Antibody variants against a bacterial ACT domain-containing protein

A glutamate on a helix of the target lay beneath the antibody's third heavy-chain binding loop, with charged neighbours along the helix and a loop rich in glycine and proline close by. The target was an ACT domain-containing protein from Pseudomonadota, and the binder was an antibody Fv. All structures and changes in binding described here were computed, not measured.

Target sequence: MSGETDLRRLLSGMRPELRPGTYVFVLVADGRVPAGLAPVLTFREAEGLTLILTEDEAARAGLPGAFPCRWITLAVHSSLAAVGFLAAVTQRLAEAGIAVNAVSAVHHDHLFVPVARAEEAMRLLRDLAGGTAC

Starting design: VH: QVQLVQSGAEVKKPGASVKVSCKAFGYTFTDYYIHWVRQAPGQGLEWVGWIFPKRGFTNYAQKFQGRVTMTRDTSISTAYMELSRLRSDDTAVYYCARSILLFAGPDIWGQGTMVTVSS VL: DIQMTQSPSSVSASVGDRVTIACRASESVFENLNWYQQRPGKAPQLLIYAASTLQSGVPSRFSGSGSGTDFTLTINSLQPEDFATYYCQQSYGVRSTFGGGTKLEIK

This is the structural model for those sequences.
């Protein structure tokens, strides 16, 4: 089951969804997920294992957390082979000066944006979805 | 309308304990971390620790481990900081402050509580 | 714990001047760096969070910049009400720490 690849359809149908909760990026140098945590993301780097955790999880585990953020899911089913979709989305947020960390998963693209800018990001993304410009 | 109101000034002798209260108004107490920060006369700000009222989780600066206890009573939206085995260098104004996120800075501060430790 | 070093410890400047205050972390705190203003006899007030974002109600003459270990607070066109002490604070670790403060005296 492949996702959408047409840029125009992706943009018009992307339907951004602001997920509940607050998240942080955490580096675990020993490369292991600490017991009792359920990371939204794990990503292995040379420096260790990068996690995206809820702020509450990081606090309970005594882990430092960078980039306090909100999670936006782009609900359109996007193909991993799609060209230009994340570029268009992240460019629009960059024009507004909003930092974004993007994750492309099998079914959806996801954005992590600063807590203070999340409502603005949602407005901009809805406008992008409703606009005719590509 | 959002505010933190602290208990009044305290004078203590060395070796005693002090318990300062911080009552929250105008917001959902259990959604915010409460930090405690002190300031000795003429000195800078020194972070003491935090409590998350919803769960009662705490974390304290290493300097205060074993001497400080932070608690809360969610039924009256009040946080407490107790400092034991007081010394003269614990003389300071003690502030409570809230933050919506642990990893963001406190935004609303209480008025401060002067604690004086003298023989 | 992450140590925060502010410089200078004090500065004298005139109304209308541009003032820059530095803050250095002993290890990377990414953008988890906040700035506070404390007027004499008052509680601190949040000016800037996430290194560069102005708190609501803070005049635009205040700005913050930096990332990682080196951070700067800038006050453009200094006003009489800016007489205060300024603190940086890292909120990256679960144990927060403050810089030593910078006292701004207006002449």
């Amino acid at each position: 089951m492949s996702g959408e690849t047409d840029l125009r359809r992706l943009l018009s149908g992307m339907r951004p969804e602001l997920r509940p909760g607050t998240y942080v990026f955490v580096l675990v140098a020993d490369g292991r997920v600490p017991a009792g945590l359920a990371p939204v993301l794990t990503f292995r780097e040379a420096e260790g294992l990068t996690l995206i955790l809820t702020e509450d999880e990081a606090a309970r585990a005594g882990l430092p957390g960078a980039f306090p953020c909100r999670w936006i899911t782009l609900a359109v089913h996007s193909s991993l082979a799609a060209v230009g979709f994340l570029a268009a989305v992240t460019q629009r947020l960059a024009e507004a000066g909003i930092a974004v960390n993007a994750v492309s998963a099998v079914h959806h693209d996801h954005l992590f944006v600063p807590v203070a800018r999340a409502e603005e990001a949602m407005r901009l993304l809805r406008d992008l979805a409703g606009g005719t410009a590509c | 309308q959002v505010q933190l109101v602290q208990s009044g000034a305290e004078v203590k002798k060395p070796g005693a304990s002090v318990k300062v209260s911080c009552k929250a108004f105008g917001y959902t107490f259990t959604d915010y971390y409460i930090h405690w920060v002190r300031q000795a006369p003429g000195q800078g700000l020194e972070w003491v620790g935090w409590i998350f009222p919803k769960r009662g989780f705490t974390n304290y600066a290493q300097k205060f481990q074993g001497r400080v206890t932070m608690t809360r009573d969610t039924s009256i939206s009040t946080a407490y900081m107790e400092l034991s085995r007081l010394r003269s260098d614990d003389t300071a104004v003690y502030y409570c402050a809230r933050s919506i996120l642990l990893f963001a800075g406190p935004d609303i501060w209480g008025q401060g509580t002067m604690v004086t430790v003298s023989s | 714990d992450i140590q925060m070093t502010q410089s200078p410890s004090s500065v004298s400047a005139s109304v209308g001047d541009r003032v820059t205050i530095a803050c250095r972390a002993s290890e990377s705190v990414f953008e988890n760096l906040n700035w506070y203003q404390q007027r004499p006899g008052k509680a601190p007030q949040l000016l800037i969070y996430a290194a560069s974002t102005l708190q609501s109600g803070v005049p635009s003459r205040f700005s913050g910049s930096g990332s990682g270990t080196d951070f700067t607070l800038t006050i453009n066109s200094l006003q009489p009400e800016d007489f205060a002490t300024y603190y940086c604070q890292q909120s990256y670790g679960v144990r927060s720490t403050f810089g030593g403060g910078t006292k701004l005296e207006i002449k």

Numbering ran sequentially along each chain, without an antibody scheme. Each round compared a variant with the baseline, the best design up to that point.

Round 1 combined heavy-chain p.Arg55Phe with light-chain p.Tyr49Pro. The arginine, in CDR-H2, had formed a salt bridge with target Asp56 while lying near the like charge of target Arg60. The framework tyrosine had rested against target Ala116. For this pair, the predicted direction of binding was downward. No reliable pose emerged. Losing the salt bridge or forcing proline into the framework could have been responsible, but the effects were not separated.

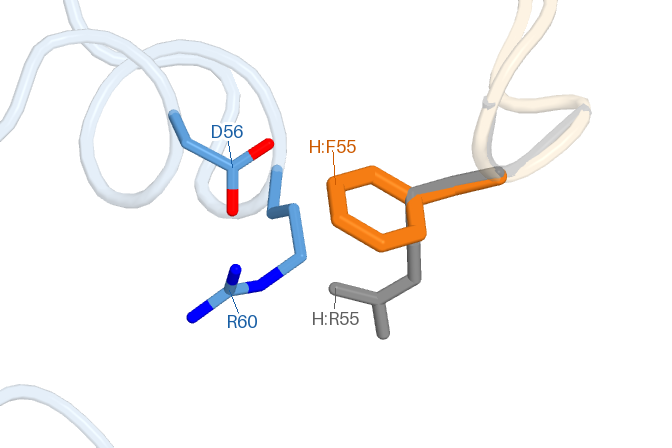
Heavy-chain p.Arg55Phe is laid onto the earlier pose, with the old side chain gray, the new one orange, and target Asp56 and Arg60 blue. The close-ups each come from a single predicted structure, whose polar contacts are dashed; the discussion ignores those that don't recur across predictions.

Round 2 tried heavy-chain p.Leu102Ala in CDR-H3. The leucine had touched target Glu55 and Ala59, and its backbone had hydrogen-bonded to that glutamate. The model suggested that the replacement greatly enhanced recognition of the target, and it was carried forward. Alanine kept only the backbone bond, but its neighbours adjusted: heavy-chain Phe103 gained target Ala59 and Leu63, while heavy-chain Leu101 exchanged target Val115 for Pro68. The smaller side chain probably let the loop settle more snugly.

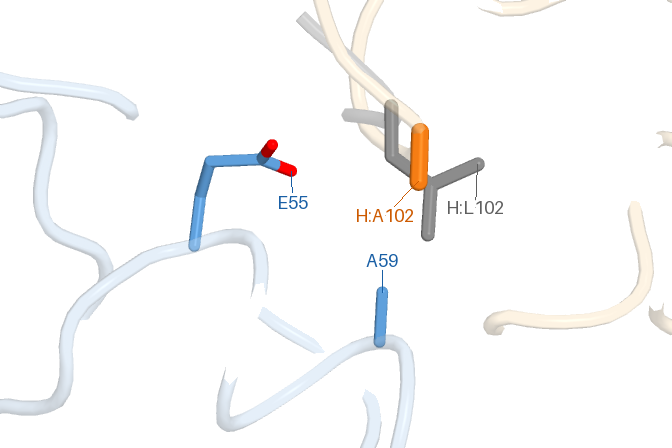
Heavy-chain p.Leu102Ala is shown beside target Glu55 and Ala59.

Round 3 paired heavy-chain p.Asn59Met with light-chain p.Tyr92Ala. The CDR-H2 asparagine had only grazed target Ala59. The CDR-L3 tyrosine had lain across target Pro64, Gly65 and Ala66, with a backbone-to-backbone hydrogen bond to the glycine. Owing to these replacements, the complex was predicted to weaken sharply. The variant could not be placed with confidence. Loss of the ring was a plausible cause, although the methionine may have contributed.

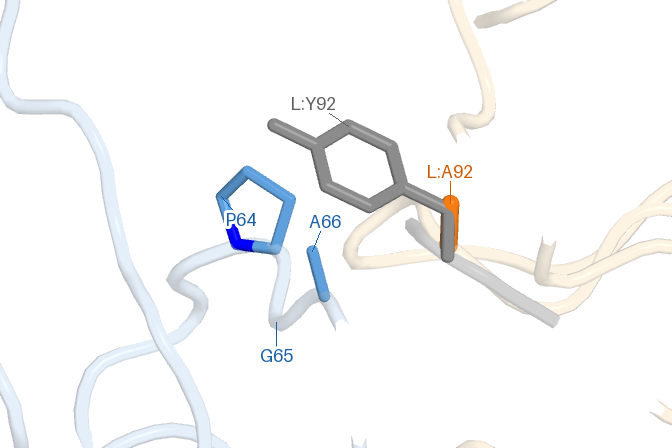
Light-chain p.Tyr92Ala is laid onto the earlier pose near target Pro64, Gly65 and Ala66.

Round 4 introduced heavy-chain p.Phe57Glu in CDR-H2, where the phenylalanine had leaned on target Arg60. Predicted binding went steeply downward. There was no dependable pose to inspect, but aromatic rings often pack well against arginine, and an opposite charge apparently did not make up for the ring.

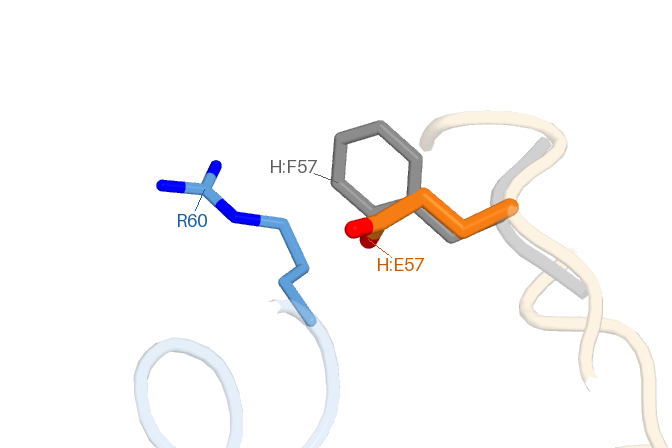
Heavy-chain p.Phe57Glu is superimposed on the earlier pose beside target Arg60.

Round 5 made heavy-chain p.Arg55Asp, replacing the arginine that had bridged to target Asp56 while sitting close to target Arg60. The model indicated enhanced recognition, and this variant became the baseline. The aspartate formed a salt bridge with target Arg60. Elsewhere, light-chain Asn32 gained a hydrogen bond to the backbone of target Phe67, and heavy-chain Tyr33 lost its packing against target Glu55. Reversing the charge probably helped by trading one salt bridge for another while removing a repulsion.

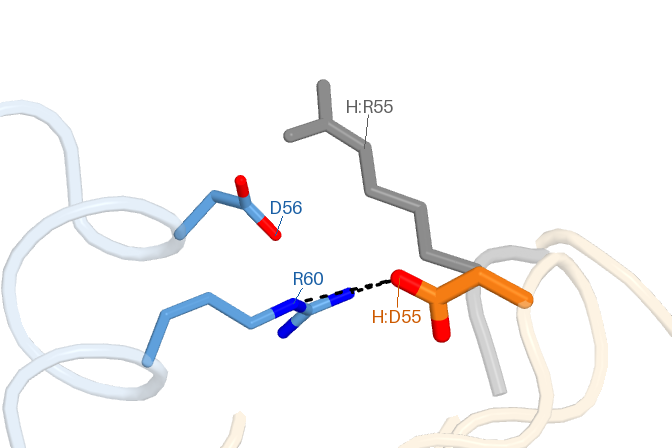
Heavy-chain p.Arg55Asp is shown with target Asp56 and Arg60.

Round 6 combined heavy-chain p.Phe52Lys with light-chain p.Val94Pro. The CDR-H2 phenylalanine had scarcely reached target Arg60, and the CDR-L3 valine had touched target Ala59 and Gly62. With both replacements, the modelled complex strengthened, and both were kept. The lysine formed a salt bridge with target Asp56, though it also came near the positive target Arg60. The proline lay along target Gly62, Leu63 and Pro64, and heavy-chain Tyr33 regained its packing against target Glu55. Charge pairing, a closer fit to the target loop, or both could have explained the gain.

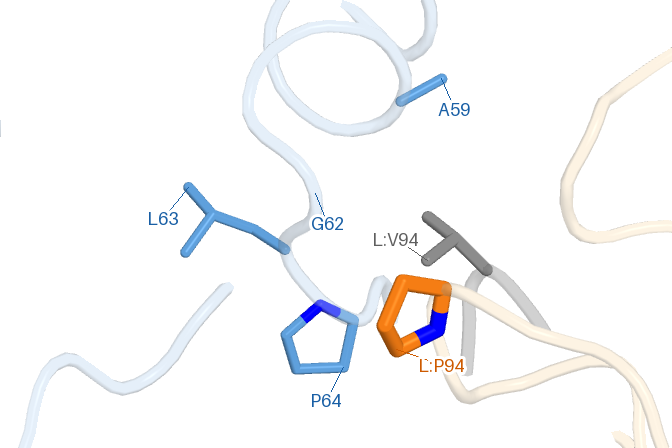
Light-chain p.Val94Pro is shown with target Ala59, Gly62, Leu63 and Pro64.

Round 7 tested light-chain p.Tyr92Thr, at the tyrosine that had covered target Pro64, Gly65 and Ala66. The computed direction of binding was sharply downward. Threonine preserved the backbone bond to target Gly65 but lost the packing. Light-chain Pro94 also lost target Leu63 and Pro64, and heavy-chain Asp55 came near the like charge of target Asp56. This single replacement suggested that the broad ring mattered beyond the backbone bond, consistent with round 3.

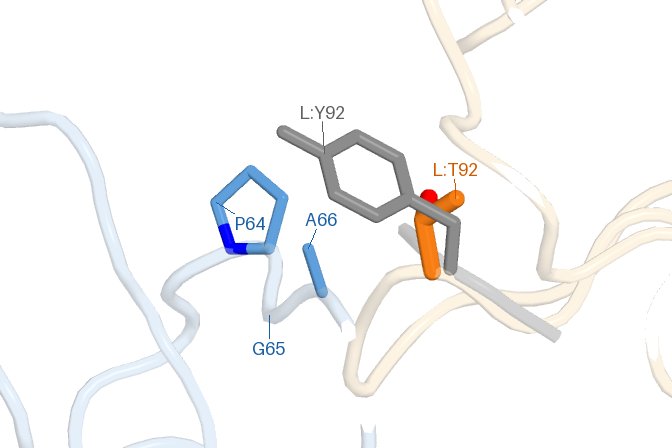
Light-chain p.Tyr92Thr is shown against target Pro64, Gly65 and Ala66.

Round 8 tried heavy-chain p.Phe57Gln, exchanging the ring on target Arg60 for an amide. The model suggested that this hindered recognition. Glutamine still touched the arginine and hydrogen-bonded to its backbone, and heavy-chain Phe103 picked up target Leu63. However, heavy-chain Asp55 lost its salt bridge to target Arg60 and lay near target Asp56. The new hydrogen bond was probably worth less than the ring and the neighbouring charge pair.

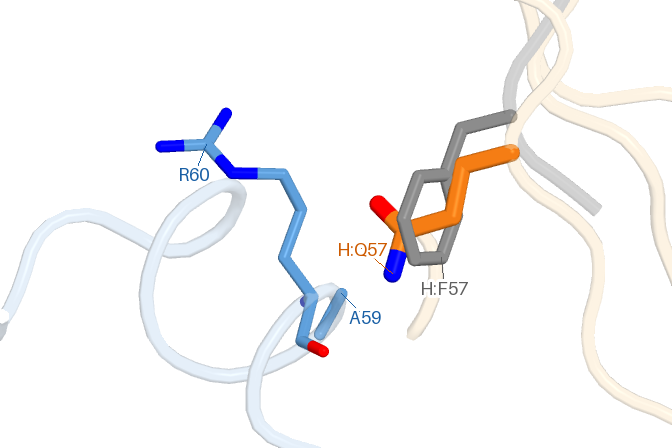
Heavy-chain p.Phe57Gln is shown near target Ala59 and Arg60.

Round 9 repeated heavy-chain p.Phe57Glu on the current baseline, in which the ring still rested on target Arg60. Owing to the replacement, the complex was expected to weaken. Glutamate touched the arginine but formed no salt bridge. Opposite charges need suitable geometry to pair, and all the variants at this position pointed to a preference for the aromatic face.

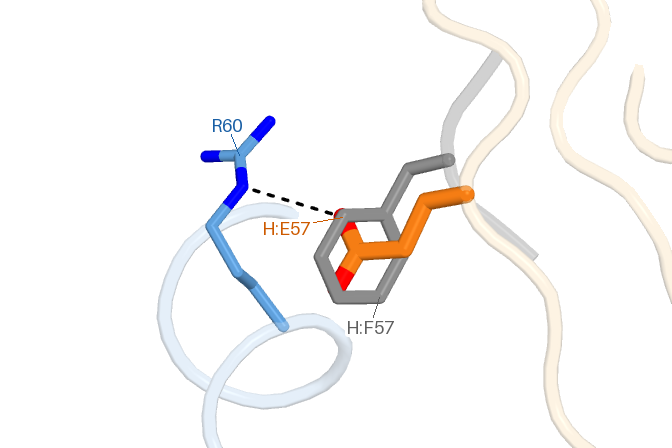
Heavy-chain p.Phe57Glu is shown next to target Arg60.

Round 10 introduced heavy-chain p.Ala102Lys, where the alanine had made a backbone hydrogen bond to target Glu55. Predicted binding moved downward. Lysine reached target Ala59, but the backbone bond disappeared. Since leucine had also ranked below alanine, this position seemed to have little room for a large side chain.

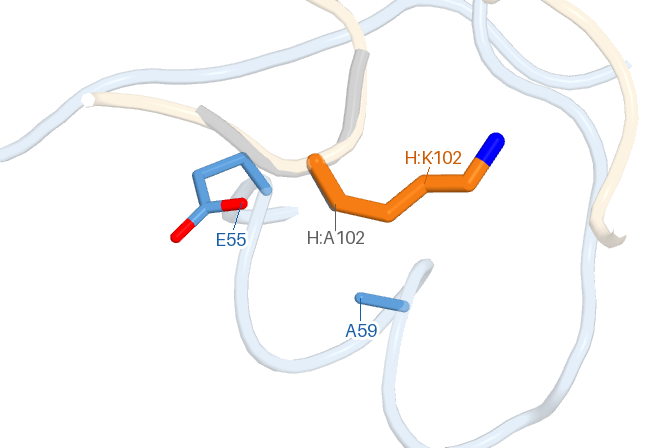
Heavy-chain p.Ala102Lys is shown with target Glu55 and Ala59.

Round 11 made heavy-chain p.Leu101Ser in CDR-H3. The leucine had contacted target Thr22, Glu55 and Pro68. According to the model, the replacement enhanced recognition, and it joined the baseline. Serine hydrogen-bonded to target Glu55, while heavy-chain Ile100 gained target Val115 and heavy-chain Phe103 gained target Pro68. A small hydroxyl-bearing residue probably suited the carboxylate better than a hydrocarbon did, and left its neighbours space to pack.

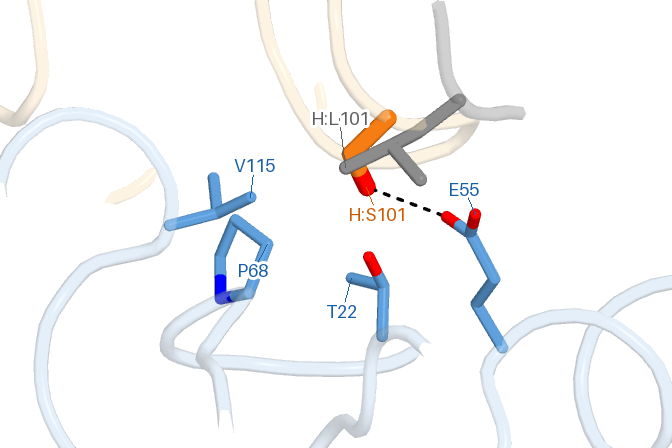
Heavy-chain p.Leu101Ser is shown among target Thr22, Glu55, Pro68 and Val115.

Round 12 tested heavy-chain p.Ser101Gly, at the serine that had bonded to target Glu55. As a result of this replacement, the computed complex weakened. Glycine hardly reached the glutamate, and heavy-chain Tyr33 lost both its hydrogen bond and its packing there. Heavy-chain Ile100 lost target Val115, although heavy-chain Phe103 gained target Leu63. Small size alone therefore seemed insufficient: the hydroxyl probably mattered, and glycine may also have loosened the loop.

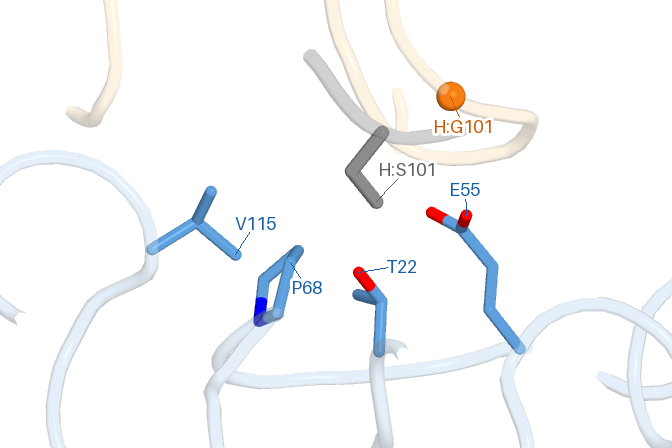
Heavy-chain p.Ser101Gly is shown among target Thr22, Glu55, Pro68 and Val115.

Round 13 tried heavy-chain p.Phe103Met. This CDR-H3 ring had touched target Val24 on a strand, Glu55, Ala58 and Ala59 on the helix, and Pro64, Gly65 and Pro68 in the loop. The direction of modelled binding was downward. Methionine retained only target Val24, Gly65 and Pro68, and light-chain Pro94 lost target Leu63. Though hydrophobic, the slimmer side chain apparently could not fill the space between helix and loop.

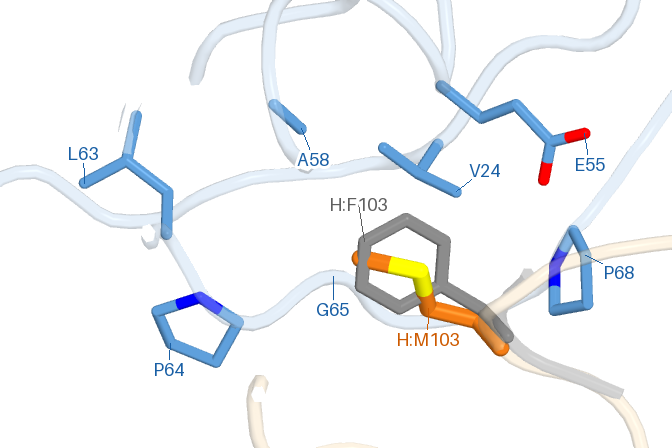
Heavy-chain p.Phe103Met is shown with target Val24, Glu55, Ala58, Leu63, Pro64, Gly65 and Pro68.

Round 14 made light-chain p.Thr53Asn in CDR-L2, where the threonine had made no lasting contact with the target. The model suggested that recognition was essentially unaffected, and the baseline stood. Asparagine found no steady partner either, which probably explained the indifference.

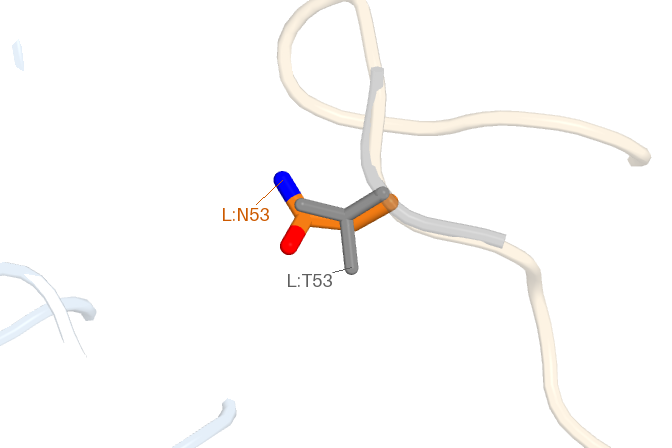
Light-chain p.Thr53Asn is shown with no target residue near enough to draw.

The best design of the series was the variant from round 11. It carried heavy-chain p.Phe52Lys, p.Arg55Asp, p.Leu101Ser and p.Leu102Ala, together with light-chain p.Val94Pro. Its predicted binding ranked far above that of the start, and its interface was modelled with confidence.

Final design: VH: QVQLVQSGAEVKKPGASVKVSCKAFGYTFTDYYIHWVRQAPGQGLEWVGWIKPKDGFTNYAQKFQGRVTMTRDTSISTAYMELSRLRSDDTAVYYCARSISAFAGPDIWGQGTMVTVSS VL: DIQMTQSPSSVSASVGDRVTIACRASESVFENLNWYQQRPGKAPQLLIYAASTLQSGVPSRFSGSGSGTDFTLTINSLQPEDFATYYCQQSYGPRSTFGGGTKLEIK

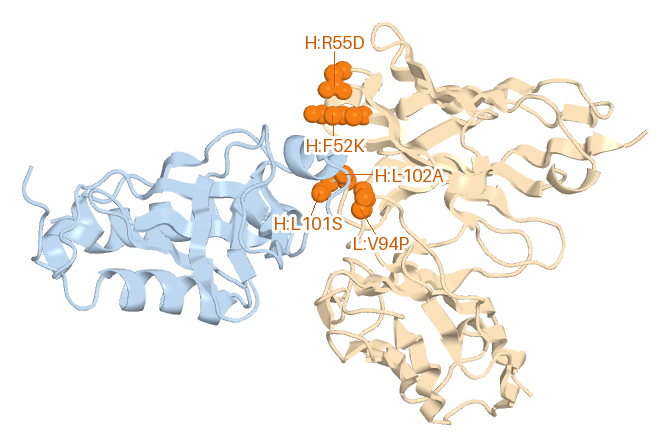
The whole final complex is shown with the target pale blue, the binder pale orange, and side chains that differ from the start as orange spheres.

Around target Glu55, the predictions favored hydrogen bonds from compact residues: serine at heavy-chain 101 and the backbone of alanine at heavy-chain 102, accompanied by heavy-chain Tyr33. They favored aromatic rings at heavy-chain 103 between the target's helix and loop, at light-chain 92 over target Pro64 to Ala66, and at heavy-chain 57 against target Arg60.

Along the helix, they favored complementary charges, with heavy-chain Asp55 facing target Arg60 and heavy-chain Lys52 facing target Asp56. That lysine was only tested together with light-chain Pro94, which fitted the target loop. Heavy-chain Trp50 and Ile100 and light-chain Phe30, Asn32 and Tyr49 completed the modelled interface, though none was varied alone.

The predictions argued against bulk at heavy-chain 102, against leucine or glycine in place of serine at heavy-chain 101, and against exchanging the favored rings for smaller, more flexible or polar side chains, even where a new hydrogen bond or an opposite charge looked attractive.